Student: The binder covers a surface of strands and loops on a CENP-V/GFA domain-containing protein from saccharomyceta, where nonpolar and charged side chains mingle.

Target: MSYSGSCVCGQVKFTLEGEPEACLVCYCPDCRKGSGHLGQILAQYNSKNLKINDKDNLLTEYIINKTQSGKPKKKYFCSACGCTTHTVPMAANGEISYVRHTLIDGDFSSLLPTSSIFDDEKEKVTSCKKSEFY

Starting minibinder, 71 residues: GLSPAERAEMRQNAALIRDMLGTLERSDDGGDQALFRRFSRAFRAASGVGEPQRRRRALHEVLRELIKMMQ

Predicted complex (target, then binder):
Amino acid sequence: MSYSGSCVCGQVKFTLEGEPEACLVCYCPDCRKGSGHLGQILAQYNSKNLKINDKDNLLTEYIINKTQSGKPKKKYFCSACGCTTHTVPMAANGEISYVRHTLIDGDFSSLLPTSSIFDDEKEKVTSCKKSEFY
Amino acid sequence: GLSPAERAEMRQNAALIRDMLGTLERSDDGGDQALFRRFSRAFRAASGVGEPQRRRRALHEVLRELIKMMQ
């Protein structure tokens, strides 16, 4: 199975080959800061199964040096729209990519996160509950 | 006992730990090898917990810490 996705402006495109090894949400403080949201989606792929199509060279790398492993983590985003597509920690020689699977342009219902870690951190930053009204 | 959902969660977590450990094991970096040794020991200990709910929790903790160190 192959999936296709794109950044907000559509100019950086990617494909994912196969299913992720896991899809979960991490609510730790580093993931909250890295995403700018409550947490970070971790759709874990072998990096060789993520292919980028970026003919205008808009995909940009930001290097995060302060990590728990002591090795840098590379954050990739579109310079035109700011959309983060994936991160690549350099632990394990960059062989693991954490992809924002919600950027898939087709059906990603088989890739929905079904688990989470650091839920105690989530409870510190939100009290949102499922709405009884729509 | 474990509900079907809890058993599926535990199997998924164990499979992910094994995959991440395999990737660390293949690395020739000393830091990655140290992580491999630490978390292989933790994974074996968690997997050996006899009571199912305690085993599920132990495996969750191994995964949580491994991802924190890897990301």
């Amino acid at each position: 199975m192959s999936y296709s996705g794109s950044c907000v402006c559509g100019q950086v495109k990617f494909t994912l080959e196969g299913e992720p090894e896991a899809c979960l949400v991490c609510y730790c403080p580093d993931c909250r800061k890295g995403s700018g949201h409550l947490g970070q989606i971790l759709a874990q792929y072998n990096s060789k199964n993520l292919k980028i199509n970026d003919k205008d060279n808009l995909l940009t790398e930001y290097i995060i040096n302060k990590t728990q492993s002591g090795k840098p983590k590379k954050k990739y985003f579109c310079s035109a729209c700011g959309c983060t597509t994936h991160t690549v920690p350099m632990a394990a020689n960059g062989e693991i990519s954490y992809v924002r699977h919600t950027l898939i342009d087709g059906d990603f219902s088989s890739l929905l996160p079904t688990s989470s870690i650091f839920d105690d951190e989530k409870e510190k930053v939100t009290s949102c509950k499922k709405s009884e009204f729509y | 006992g474990l509900s079907p959902a809890e058993r599926a969660e535990m199997r998924q977590n164990a499979a992910l730990i094994r995959d991440m450990l395999g990737t660390l094991e293949r690395s020739d970096d000393g830091g990655d090898q140290a992580l491999f040794r630490r978390f292989s020991r933790a994974f074996r200990a968690a997997s050996g917990v006899g009571e199912p709910q305690r085993r599920r929790r132990a495996l969750h903790e191994v995964l949580r810490e491994l991802i924190k160190m890897m990301q």

Tutor: Binder helix 1 lies against target E21, A92, E95 and I96, helix 2 meets target A91, and helix 3 covers target L24, I117 and F118. All structures and binding changes here are computed predictions, not observations.

Student: Do the binder replacements T23->F and D32->H improve recognition of the target?

Tutor: No, predicted recognition worsens. T23 rested against target A92, E95 and I96, and D32 hydrogen-bonded to the target's A92 backbone. The variant cannot be placed reliably, so its contacts offer no explanation.

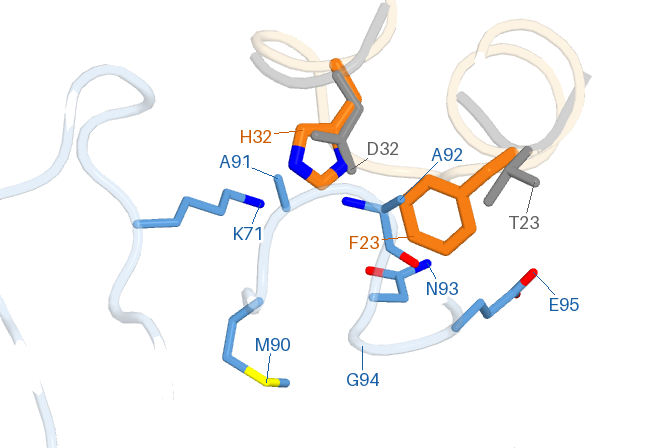
T23->F and D32->H laid onto the earlier pose near target A91, A92 and E95, with old side chains gray, new ones orange and target residues blue. Only one of the repeated predictions is pictured each time, with dashes for its possible hydrogen bonds; the text follows the consensus of the predictions, so the two can differ.

Student: Characterise the effect of D32->G with Q71->R.

Tutor: Neutral: modelled binding is about the same. Glycine gives up the contacts with target A91 and A92. The terminal arginine reaches target C26, C28, L42 and Y98, which glutamine only brushed, but nears the positive target K73. Gains and costs may cancel.

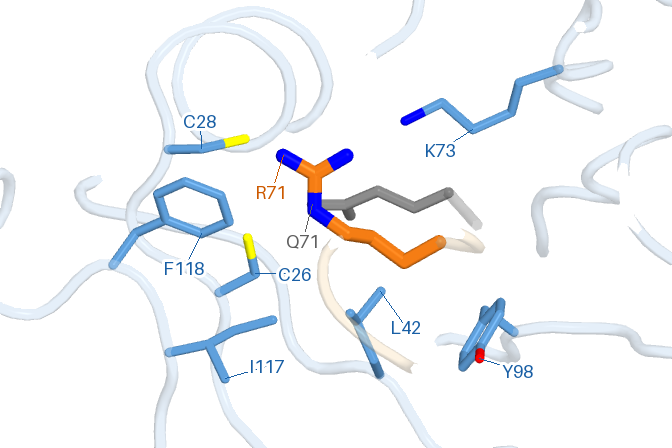
Q71->R beside target C26, L42, K73 and Y98.

Student: Should I expect S27->G with D28->A to boost binding?

Tutor: No, expect little change. Both loop residues only grazed target N93, and their replacements hardly engage the target. The start remains the best design so far.

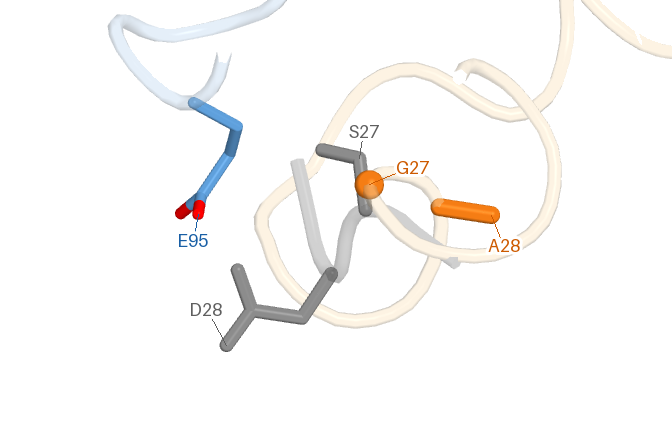
S27->G and D28->A near target E95, with the old binder laid onto the new pose.

Student: Does T23->F with I67->K retain, exceed or fall short of the start's binding?

Tutor: It is predicted to fall far short, with no reliable pose. I67 lay against target L24 and I117, nonpolar company that probably suits lysine poorly. Phenylalanine may also crowd position 23.

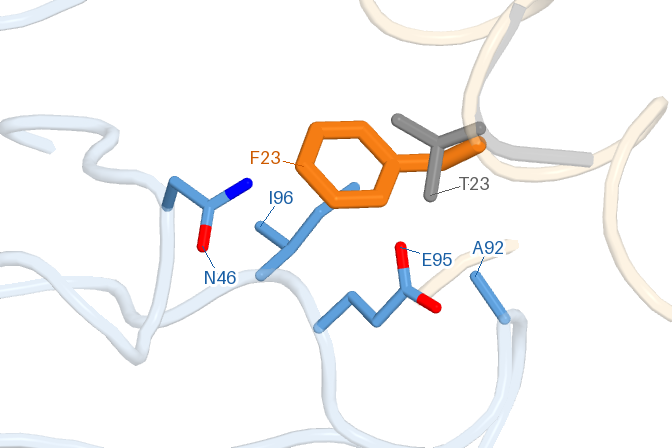
T23->F laid onto the earlier pose near target A92, E95 and I96.

Student: Do D19->R and T23->I improve recognition?

Tutor: Yes, predicted recognition improves greatly, making this the best design so far. D19 faced a like charge in target E21; arginine forms a salt bridge there and touches target N46. Isoleucine keeps threonine's contacts with target A92, E95 and I96 while offering more nonpolar surface. Either could help, and the pose also shifts, bringing binder M20 onto target I96.

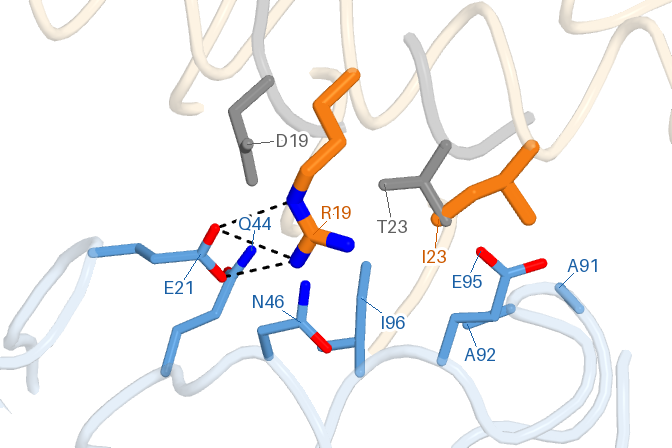
D19->R and T23->I with target E21, N46, A92 and I96.

Student: On that design, what is the effect of M70->V with Q71->V?

Tutor: Unfavourable: computed binding suffers. The shorter V70 loses methionine's contact with target A92. V71 touches target L42 and Y98 and keeps a backbone hydrogen bond to target K73, but lacks glutamine's side-chain bond. Lost reach may be the cost.

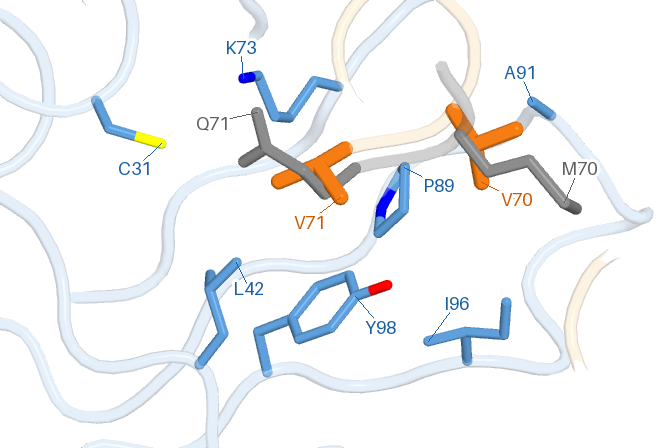
M70->V and Q71->V among target L42, K73, P89 and Y98.

Student: Should I expect a boost from Q12->K with D32->L?

Tutor: Yes, a boost is predicted, and both carry forward. Q12 had no steady partner, whereas lysine reaches the acidic target E21. Leucine trades aspartate's salt bridge with target K71 for nonpolar contact with that lysine and target A91. Their shares cannot be separated.

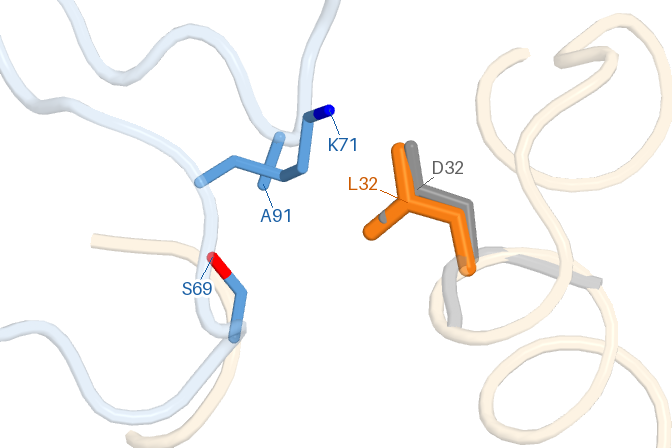
D32->L beside target S69, K71 and A91.

Student: How does L16->R with R19->I compare with the best design so far?

Tutor: Its modelled binding falls far short. R16 keeps leucine's contact with target E21 and adds a hydrogen bond to its backbone, but I19 loses the salt bridge to that residue and the contact with target N46. A nearby positive charge apparently cannot substitute for R19.

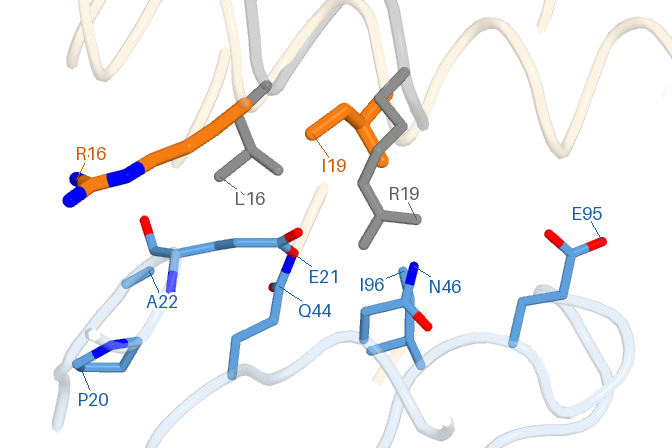
L16->R and R19->I near target E21 and N46.

Student: Do M20->L and H60->L improve recognition?

Tutor: No, it worsens in the prediction. Methionine rested on target I96, which the branched L20 only skims, and binder R19 loses target N46. H60 merely grazed target S115 and L60 has no steady partner, so position 20 seems the likelier cause.

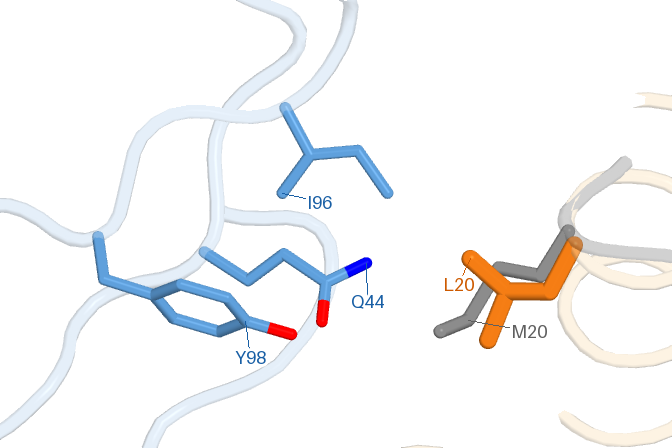
M20->L near target Q44, I96 and Y98.

Student: Characterise the effect of I23->L with L32->Y.

Tutor: Strongly unfavourable for predicted binding. L23 keeps target E95 and I96 but loses A92. Tyrosine retains target K71 and A91, adding a hydrogen bond to the latter's backbone. These small contact changes don't explain so large a drop, though side-chain shape may matter.

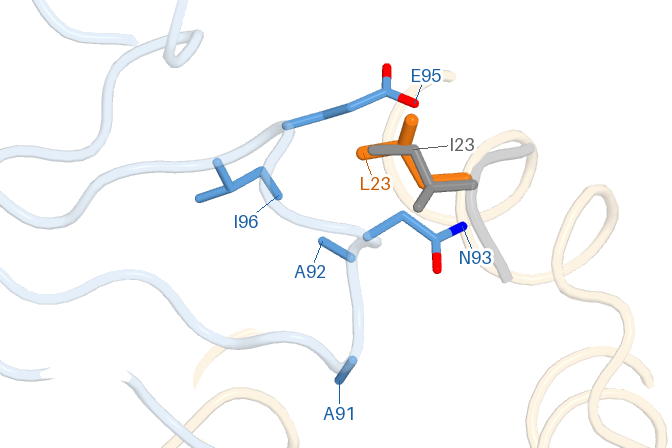
I23->L beside target A92, E95 and I96.

Student: Should R19->K with I23->S boost binding?

Tutor: No, expect a decline. Lysine preserves the salt bridge with target E21 but loses target N46. Small, polar serine scarcely reaches the patch isoleucine covered. Keeping the charge at position 19 appears insufficient.

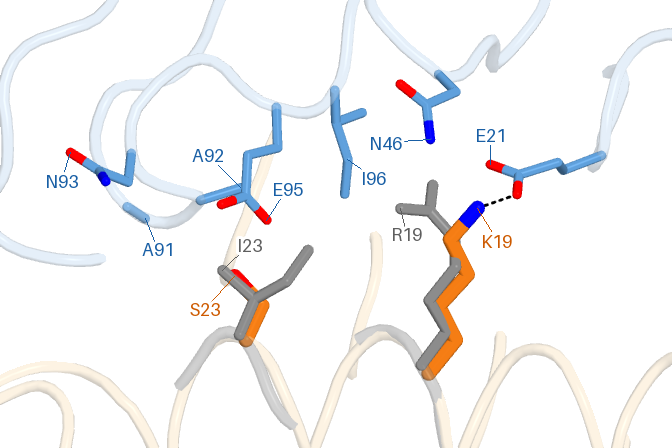
R19->K and I23->S with target E21, N46, A92 and I96.

Student: Does L16->A with R64->K retain, exceed or fall short of the best design so far?

Tutor: It exceeds it in predicted binding, and both carry forward. Alanine largely withdraws from target E21, perhaps making room for binder R19, which now lies against that residue and hydrogen-bonds to the target's E95 backbone. K64 keeps arginine's bond to the target's S116 backbone and exchanges a salt bridge with target D119 for contact with target I117.

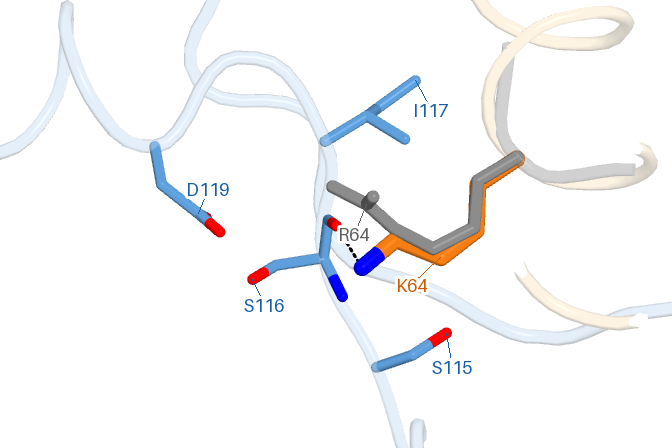
R64->K beside target S116, I117 and D119.

Student: Do R19->L and R26->H improve recognition?

Tutor: No, modelled recognition worsens. The arginines formed salt bridges with target E21 and E95, respectively. Leucine hardly reaches the first and histidine has no steady partner, suggesting this acidic edge prefers long, positive side chains.

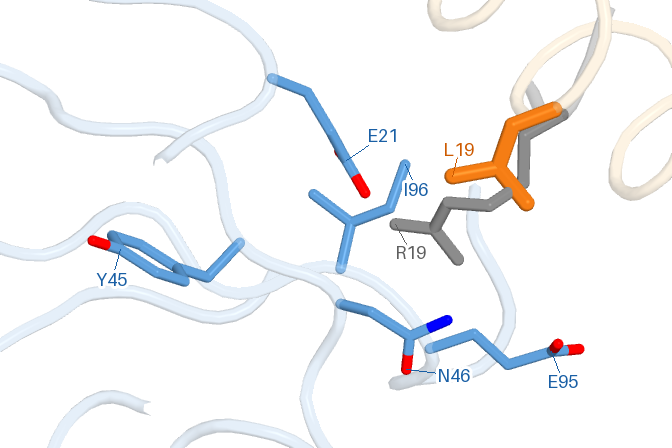
R19->L near target E21, N46 and E95.

Student: What is the effect of G48->A with Q71->L?

Tutor: Neutral: computed binding is essentially unaltered, so neither is kept. Position 48 makes no steady contact either way. Leucine stays against target Y98 without glutamine's hydrogen bond to target K73, so that bond seems dispensable.

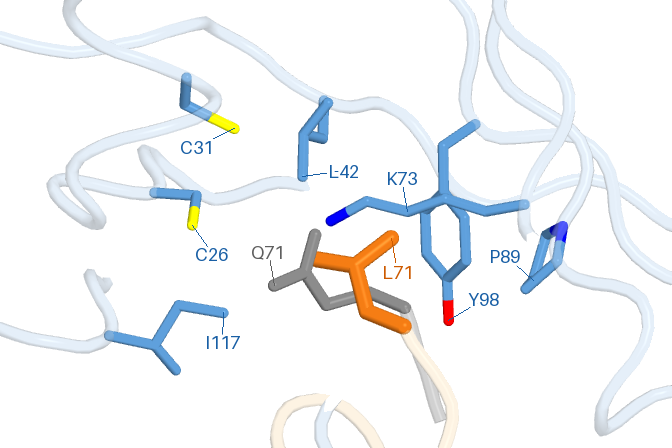
Q71->L near target L42, K73 and Y98.

Student: Should I expect A16->K with Q71->Y to boost binding?

Tutor: No, expect a steep decline. Unlike alanine, K16 settles on target E21 and bonds to its backbone, while binder K12 and R19 lose their packing there. Tyrosine keeps target Y98 and adds C26, C31, L42 and T87. Competition around the glutamate or excess terminal bulk may outweigh the new contacts.

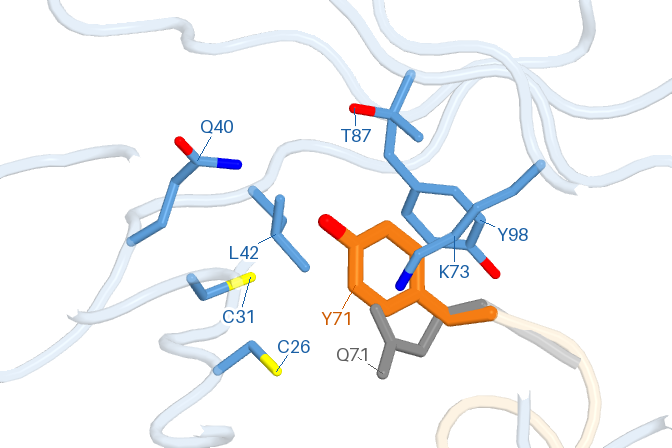
Q71->Y among target C26, C31, L42, T87 and Y98.

Student: How does M70->F with Q71->L compare with the best design so far?

Tutor: It roughly retains the predicted binding, and neither is kept. Methionine touched target A91 and A92; phenylalanine covers target P89, A92 and I96. L71 stays on target Y98 and bonds to target K73 through its own backbone. A large nonpolar residue seems acceptable at position 70.

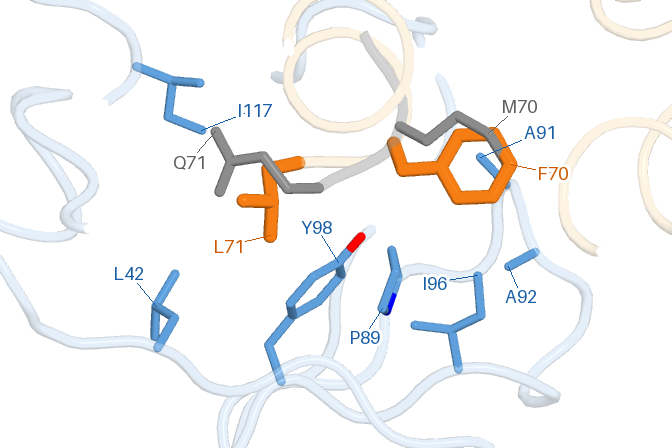
M70->F and Q71->L with target P89, A92, I96 and Y98.

Student: Which design is best overall?

Tutor: The one carrying Q12->K, L16->A, D19->R, T23->I, D32->L and R64->K, predicted to bind far better than the start.

Its sequence: GLSPAERAEMRKNAAAIRRMLGILERSDDGGLQALFRRFSRAFRAASGVGEPQRRRRALHEVLKELIKMMQ

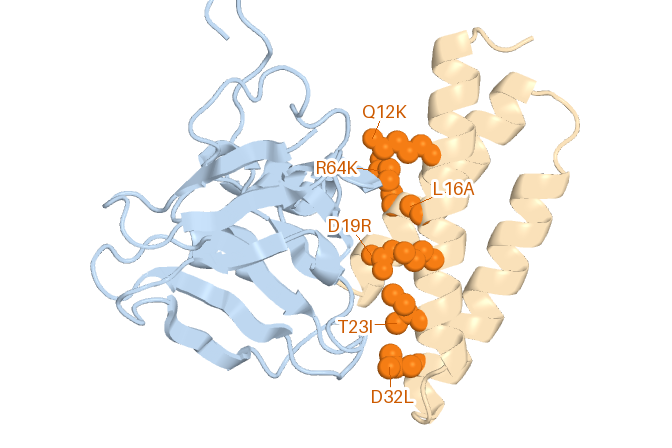
The whole final complex, target pale blue and binder pale orange, with side chains that differ from the start as orange spheres.

Student: What does this target want from a binder?

Tutor: Replacements come in pairs here, so individual preferences are inferred. The predictions favour positive side chains at binder positions 12, 19 and 26, especially R19, facing target E21 and E95, with a small residue at 16. They favour nonpolar M20, I23 and L32 over target I96, A92 and A91. On helix 3, they favour K64 by target S116 and I117, I67 against target L24, and methionine or phenylalanine at 70. Position 71 tolerates glutamine, leucine or arginine.

They argue against acidic or nonpolar residues at 19, long positive ones at 16, phenylalanine, leucine or serine at 23, and lysine at 67. Leucine at 20, tyrosine at 32 or 71, and valines at 70 and 71 are also suspect.